A minibinder against a Burkholderia multivorans LysR family regulator

The target is a LysR family transcriptional regulator from Burkholderia multivorans, possibly a single domain of it.

Target sequence: MATFRCQDLAAYGVVVKHRGFTAAARVLHTSKSALSKRVARLEERLGVRLIERSSRGFRVTAVGAAVATHAEAVIKSAAEAERAAQLLTSEPGRFE

Starting binder, the first reference: SPERRKLERDLRENRERLAELKKEMEKHGVDDGSGLGELVLFTYNHIQYMLAKIKRFIDNGLYDSAERAVGITEKSLNALEVLIEAYAAR

This is the structural model for those sequences.
Amino acid sequence: MATFRCQDLAAYGVVVKHRGFTAAARVLHTSKSALSKRVARLEERLGVRLIERSSRGFRVTAVGAAVATHAEAVIKSAAEAERAAQLLTSEPGRFE
Amino acid sequence: SPERRKLERDLRENRERLAELKKEMEKHGVDDGSGLGELVLFTYNHIQYMLAKIKRFIDNGLYDSAERAVGITEKSLNALEVLIEAYAAR
């Protein structure tokens, strides 16, 4: 079984996109502490640091930026596949 | 058309870059024995899926979709390279 989940990758991507846990938690309708725990569990499963934590803010590591990029790519590729399927309606003029 | 020809060139270049990264994955023995290894393999497989989608978009004349998928794939290739480097550094 995979040791990571797409939900955790997606949540992490939102944290990076909004440059912090506070704004990301608001967007995801969850608490800052719950979101921080999810990111910490993702880091543990991957065995790498994604975000450098400090009292003055956070910084995304190089690996953390790559993980966020991949999370975004998966989301965008799914949306693009869905859009393309709509454009390729199976029988747009089936009456003739 | 010039648009189709450009997209076919982009697809070929992305395929070549993925093949180079596959060699790096093999060189470093990437496997699913760790969470990072699983992520590298997942990213590689997703890029293969995207390359197949780009070809299908081109074949169906969906050039805007193909162009967007090329952009997504290029970013994923950049990410895969970093993930392989992180794997190798362990």

Every structure described here, and every gain, loss or lack of change in binding, is estimated by computation rather than measured.

1. Carrying L39→M, the complex appears more stable than the reference in the prediction. Position 39, on the binder's second helix, rests against the target's hydrophobic F4 and L46 as either leucine or methionine. The longer, more flexible chain may fit this patch more comfortably, but the unchanged partners leave the gain unexplained. This mutant becomes the reference.

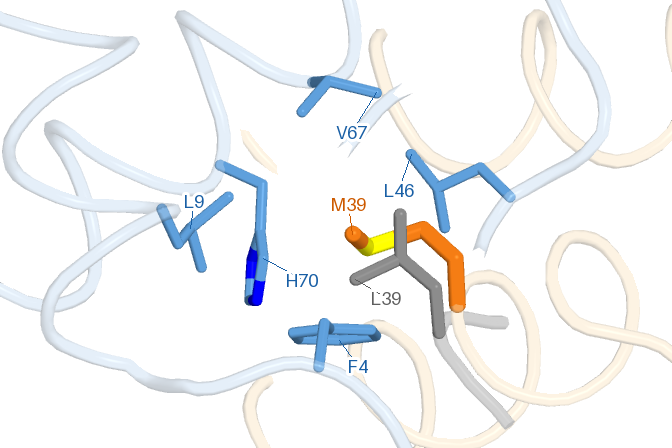
L39→M beside target F4, L9, L46, V67 and H70, with the old side chain gray, the new one orange and target residues blue. In every panel, a dashed line is a polar contact in that particular model; some don't hold up in repeat predictions, and the text doesn't count them.

2. F57→L: a worse binder, by prediction. On the second helix, the phenylalanine ring lies across target E80 and A84, while leucine only grazes A84. Binder S65 also loses its hydrogen bond to target E80. The smaller side chain probably covers too little of this stretch of target helix, and F57 stays.

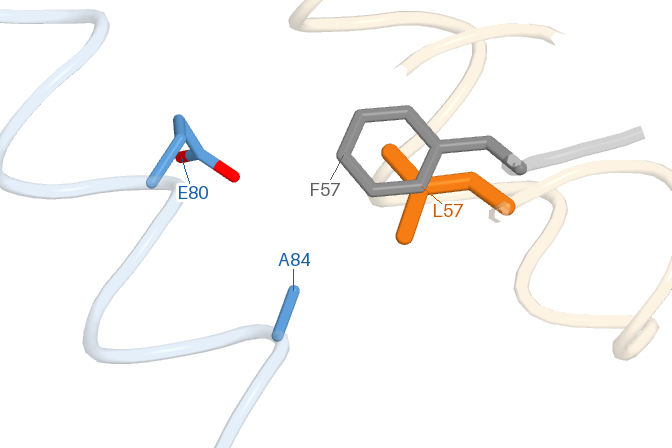
F57→L with target E80 and A84.

3. What E38→H is expected to do to binding, relative to the reference, is reduce it. The glutamate, also on the second helix, hydrogen-bonds to both the side chain and the backbone of target T3. Histidine leans against T3 and F4 but makes neither bond, which suggests that surface contact is a poor substitute for the carboxylate's polar interactions. The mutation is dropped.

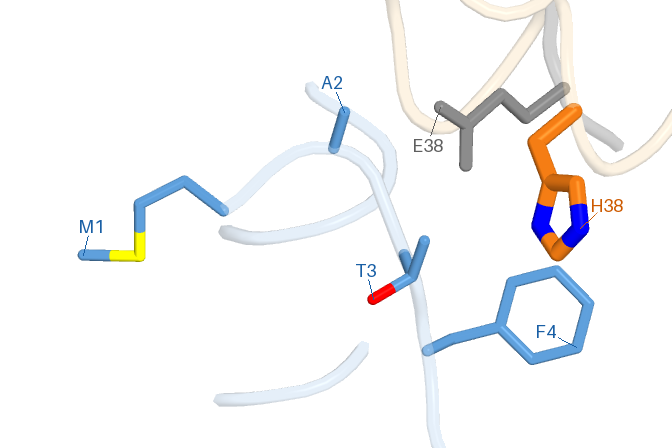
E38→H with target M1, A2, T3 and F4.

4. The L36→I mutant probably binds worse than the reference, according to the model. Either residue makes a backbone-to-backbone hydrogen bond with target L46, so the contacts do not account for the loss. Isoleucine branches close to the main chain and may be less suited to this part of the second helix. Leucine is retained.

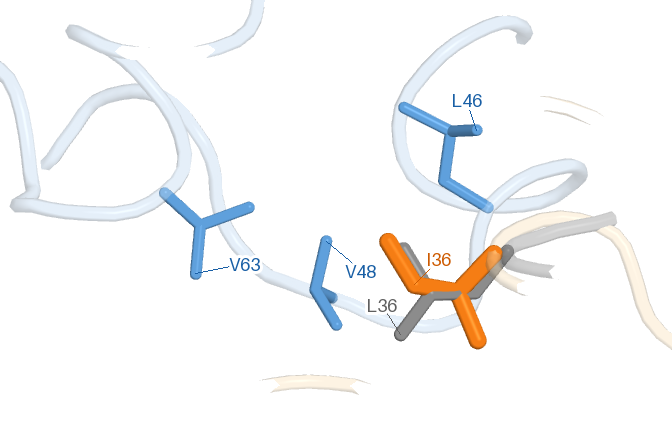
L36→I with target L46, V48 and V63.

5. Predicted binding after G35→A and F57→A is worse than that of the reference. On the second helix, G35 only skims target T3, R45 and L46, and alanine settles against R45. At 57, removing the ring leaves no lasting contact with the target. Binder T43 and H46 both lose target H70, and H46 trades V74 for A73, while binder A86 picks up target V63. Losing the ring is a plausible cause, given mutant 2, but the two mutations cannot be separated. Neither is kept.

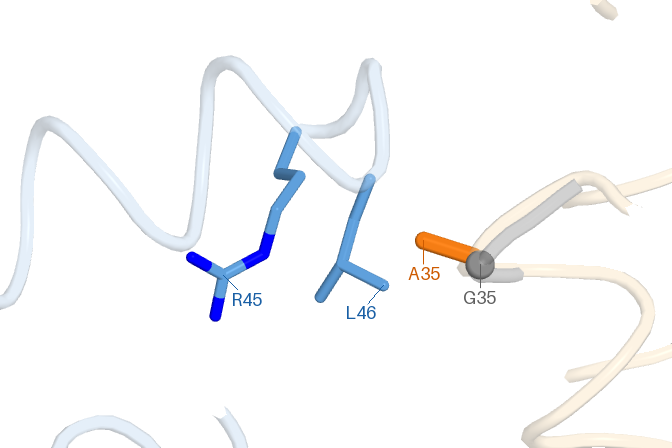
G35→A with target R45 and L46, the old binder overlaid on the new pose.

6. With M50→L and A69→L, the modelled complex appears far more stable than the reference. A69, on the binder's third helix, has no consistent partner, whereas leucine reaches target S77 and E80. On the second helix, M50 sits against S77 and leucine makes only a glancing contact. Binder L62 gains target L87, and binder F57 loses target E80. The larger residue at 69 may fill a gap over the target helix, although neither mutation is tested alone. Both enter the reference.

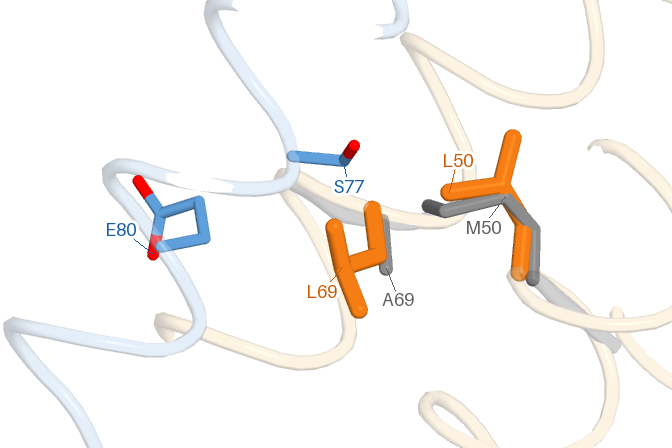
A69→L and M50→L with target S77 and E80.

7. L50→H: a much worse binder in the calculation. Where leucine hardly meets target S77, histidine presses against A73 and S77 and hydrogen-bonds to the serine. Binder L69, however, loses its contact with target E80. A rigid, polar ring may crowd its neighbours or cost more to bury than the hydrogen bond repays. L50 remains.

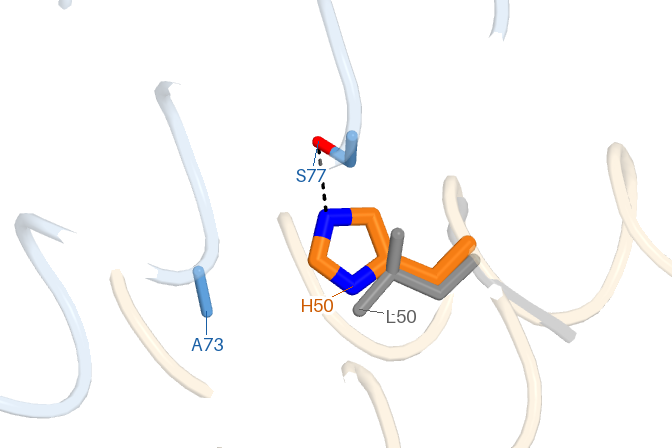
L50→H with target A73 and S77.

8. Together, L62→V and L83→Q are predicted to reduce binding sharply relative to the reference. From the loop between the second and third helices, L62 covers target A84, L87 and L88, of which valine keeps only L88. On the third helix, L83 rests on target A66, whereas glutamine merely brushes A66, V67 and H70. Binder A86 gains target V63. Both mutations thin out hydrophobic contact, so either or both could be responsible, and both are discarded.

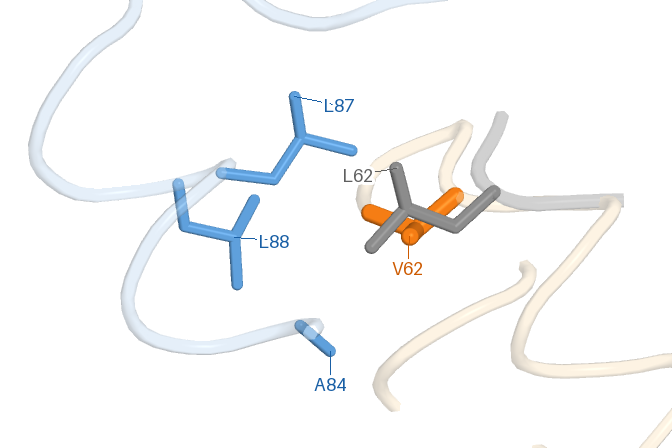
L62→V with target A84, L87 and L88.

9. The M39→L mutant probably binds about as well as the reference, as computed. In the current design, methionine reaches target V67 as well as F4 and L46. Leucine gives up V67, and binder L62 loses target L87. This reverses the first mutation at no clear cost, so methionine's advantage seems to depend on the rest of the binder. M39 is left in place.

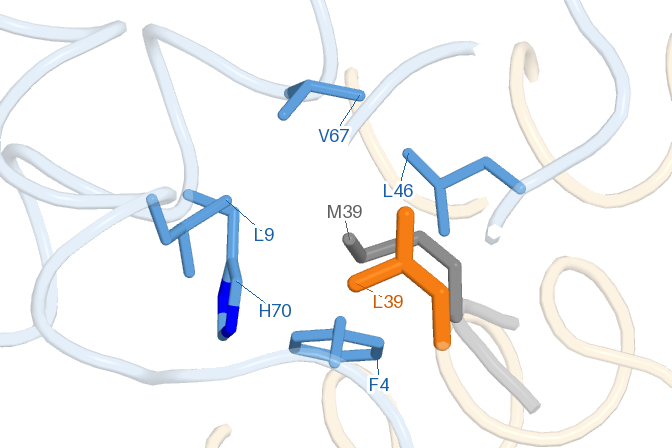
M39→L with target F4, L9, L46, V67 and H70.

10. After K75→R and A79→G, both on the third helix, expected binding is on par with that of the reference. Arginine, like lysine, holds a positive charge near target K76, so any repulsion presumably persists. A79 nestles against target A66 and T69, while glycine keeps only a faint contact with A66. Binder F57 regains target E80, and binder T43 loses target H70. The effects may be small or may cancel, and the reference is unchanged.

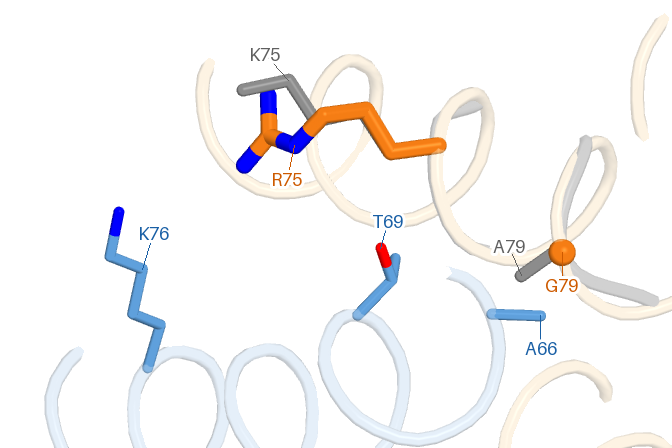
A79→G and K75→R with target A66, T69 and K76.

11. Carrying K53→M, the computed complex appears more stable than the reference. The lysine, on the second helix, scarcely reaches target A81. Methionine sits firmly against it, and binder F57 recovers its contact with target E80. An uncharged chain of similar length probably suits the alanine's methyl group better, as it can lie close without burying a charge. This mutant becomes the reference.

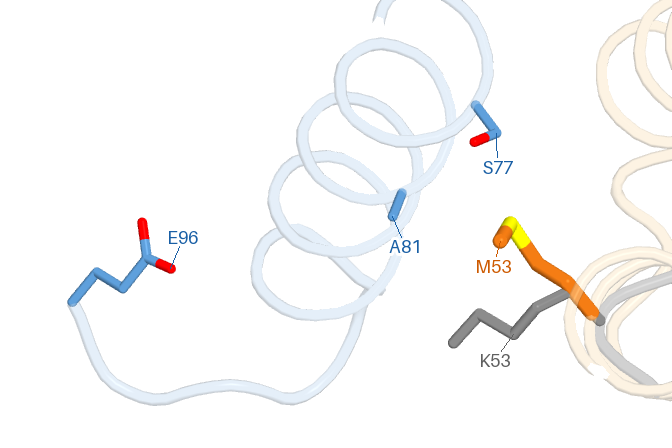
K53→M with target S77, A81 and E96.

12. T43→Y with L69→N: a far worse predicted binder. On the second helix, T43 touches target H70. Tyrosine contacts V67 and H70 and hydrogen-bonds to the backbone of A66, V67 and H70, while binder M39 loses V67. Asparagine at 69 gives up leucine's hold on target S77 and only just reaches E80. The bulky ring may be intrusive, or the lost leucine may outweigh the new bonds, but the pair cannot tell us which. Neither is carried forward.

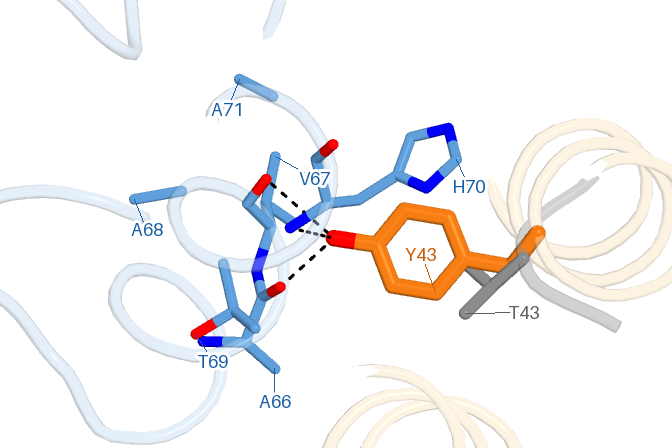
T43→Y with target A66, V67, A68, T69, H70 and A71.

13. What E3→M does to modelled binding, relative to the reference, is essentially nothing. This position is on the binder's first helix, and neither residue makes lasting contact with the target. That probably explains why exchanging a charge for a hydrophobic chain matters so little. E3 stays.

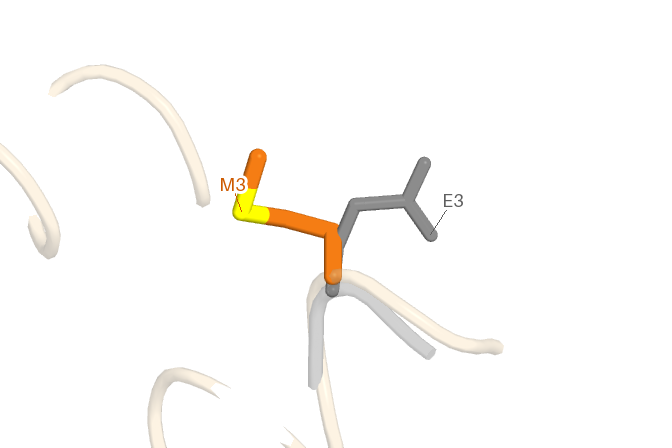
E3→M, with no target residue close enough to be drawn.

14. The M39→S mutant is predicted to bind far worse than the reference. Methionine lies against target L46 and V67 here, while serine is left with a marginal contact to L46. A new salt bridge from binder E38 to target R45 and a contact from binder V82 to target A62 do not make up for it. Since leucine is tolerated and serine is not, the site appears to need a sizeable nonpolar side chain. M39 is retained.

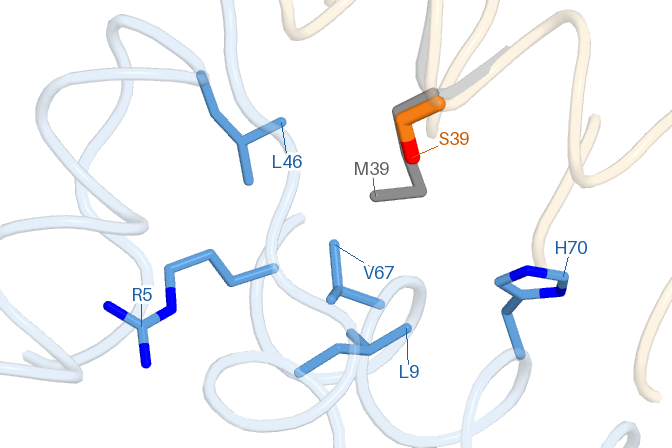
M39→S with target R5, L9, L46, V67 and H70.

15. Computed binding after T43→V matches that of the reference. Valine has nearly the same shape as threonine and keeps the contact with target H70, although binder M39 loses target V67. The hydroxyl therefore seems dispensable. With no gain, threonine is kept.

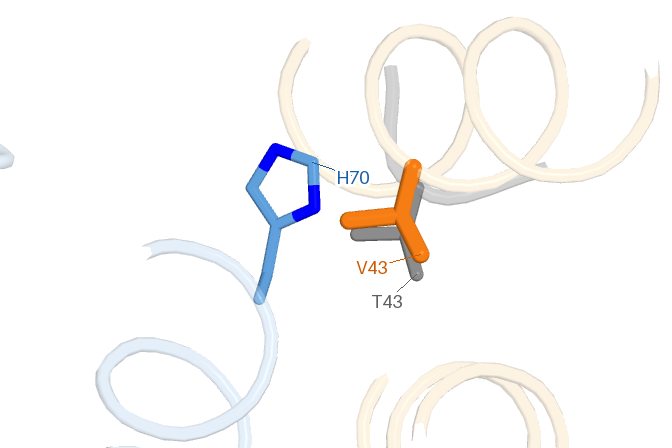
T43→V with target H70.

16. With R90→Q, the predicted complex appears as stable as the reference. At the binder's C-terminus, arginine has no regular partner and glutamine only flickers against target G47 and V48. Binder V82 also gains target A62. These contacts are probably too peripheral to matter, and the mutation is not adopted.

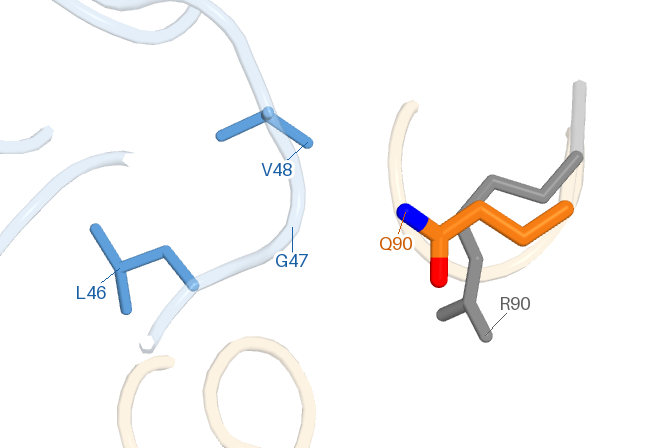
R90→Q with target L46, G47 and V48.

The best design is mutant 11, which combines L39→M, M50→L, A69→L and K53→M. It is predicted to bind far better than the starting binder, and its interface is modelled with confidence.

Final sequence: SPERRKLERDLRENRERLAELKKEMEKHGVDDGSGLGEMVLFTYNHIQYLLAMIKRFIDNGLYDSAERLVGITEKSLNALEVLIEAYAAR

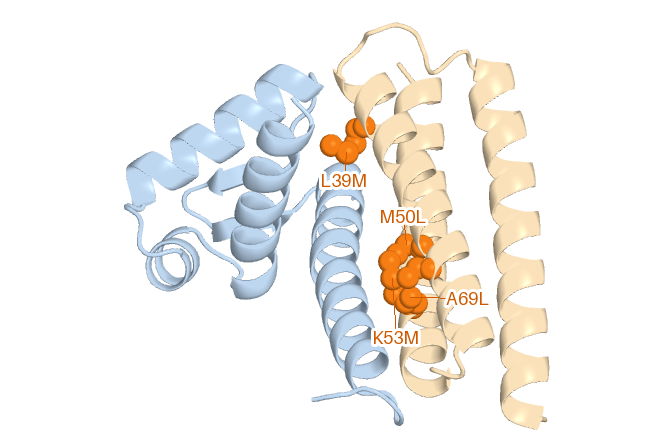
The final complex, with the target pale blue, the binder pale orange and side chains that differ from the start as orange spheres.

The predictions favor a binder whose second and third helices lay mostly nonpolar side chains along the target helix from A66 to L88. At one end, binder position 39 needs a substantial hydrophobic residue, methionine or leucine, against target L46 and its neighbours. At the other, phenylalanine is preferred at 57, over target E80 and A84, and methionine does better than lysine at 53, facing target A81. Leucines at 50 and 69, near target S77, bring the largest predicted gain as a pair. L62 and L83 are also worth keeping, though they are only tested together.

The polar contacts in the favored design include binder E38, which bonds to target T3 at the start and forms a salt bridge with R5 in the final model. Binder H46 hydrogen-bonds to target S77, and binder S65 and R68 both engage target E80, but these positions are never varied. Threonine and valine serve equally at 43, and the substitutions at 3 and 90 make no clear difference.

The predictions argue against shrinking the side chains at 39 and 57, and against histidine at 38 or 50 and isoleucine at 36. They also discourage giving up nonpolar contact for new hydrogen bonds, since mutants 7 and 12 both add such bonds and are expected to bind far worse.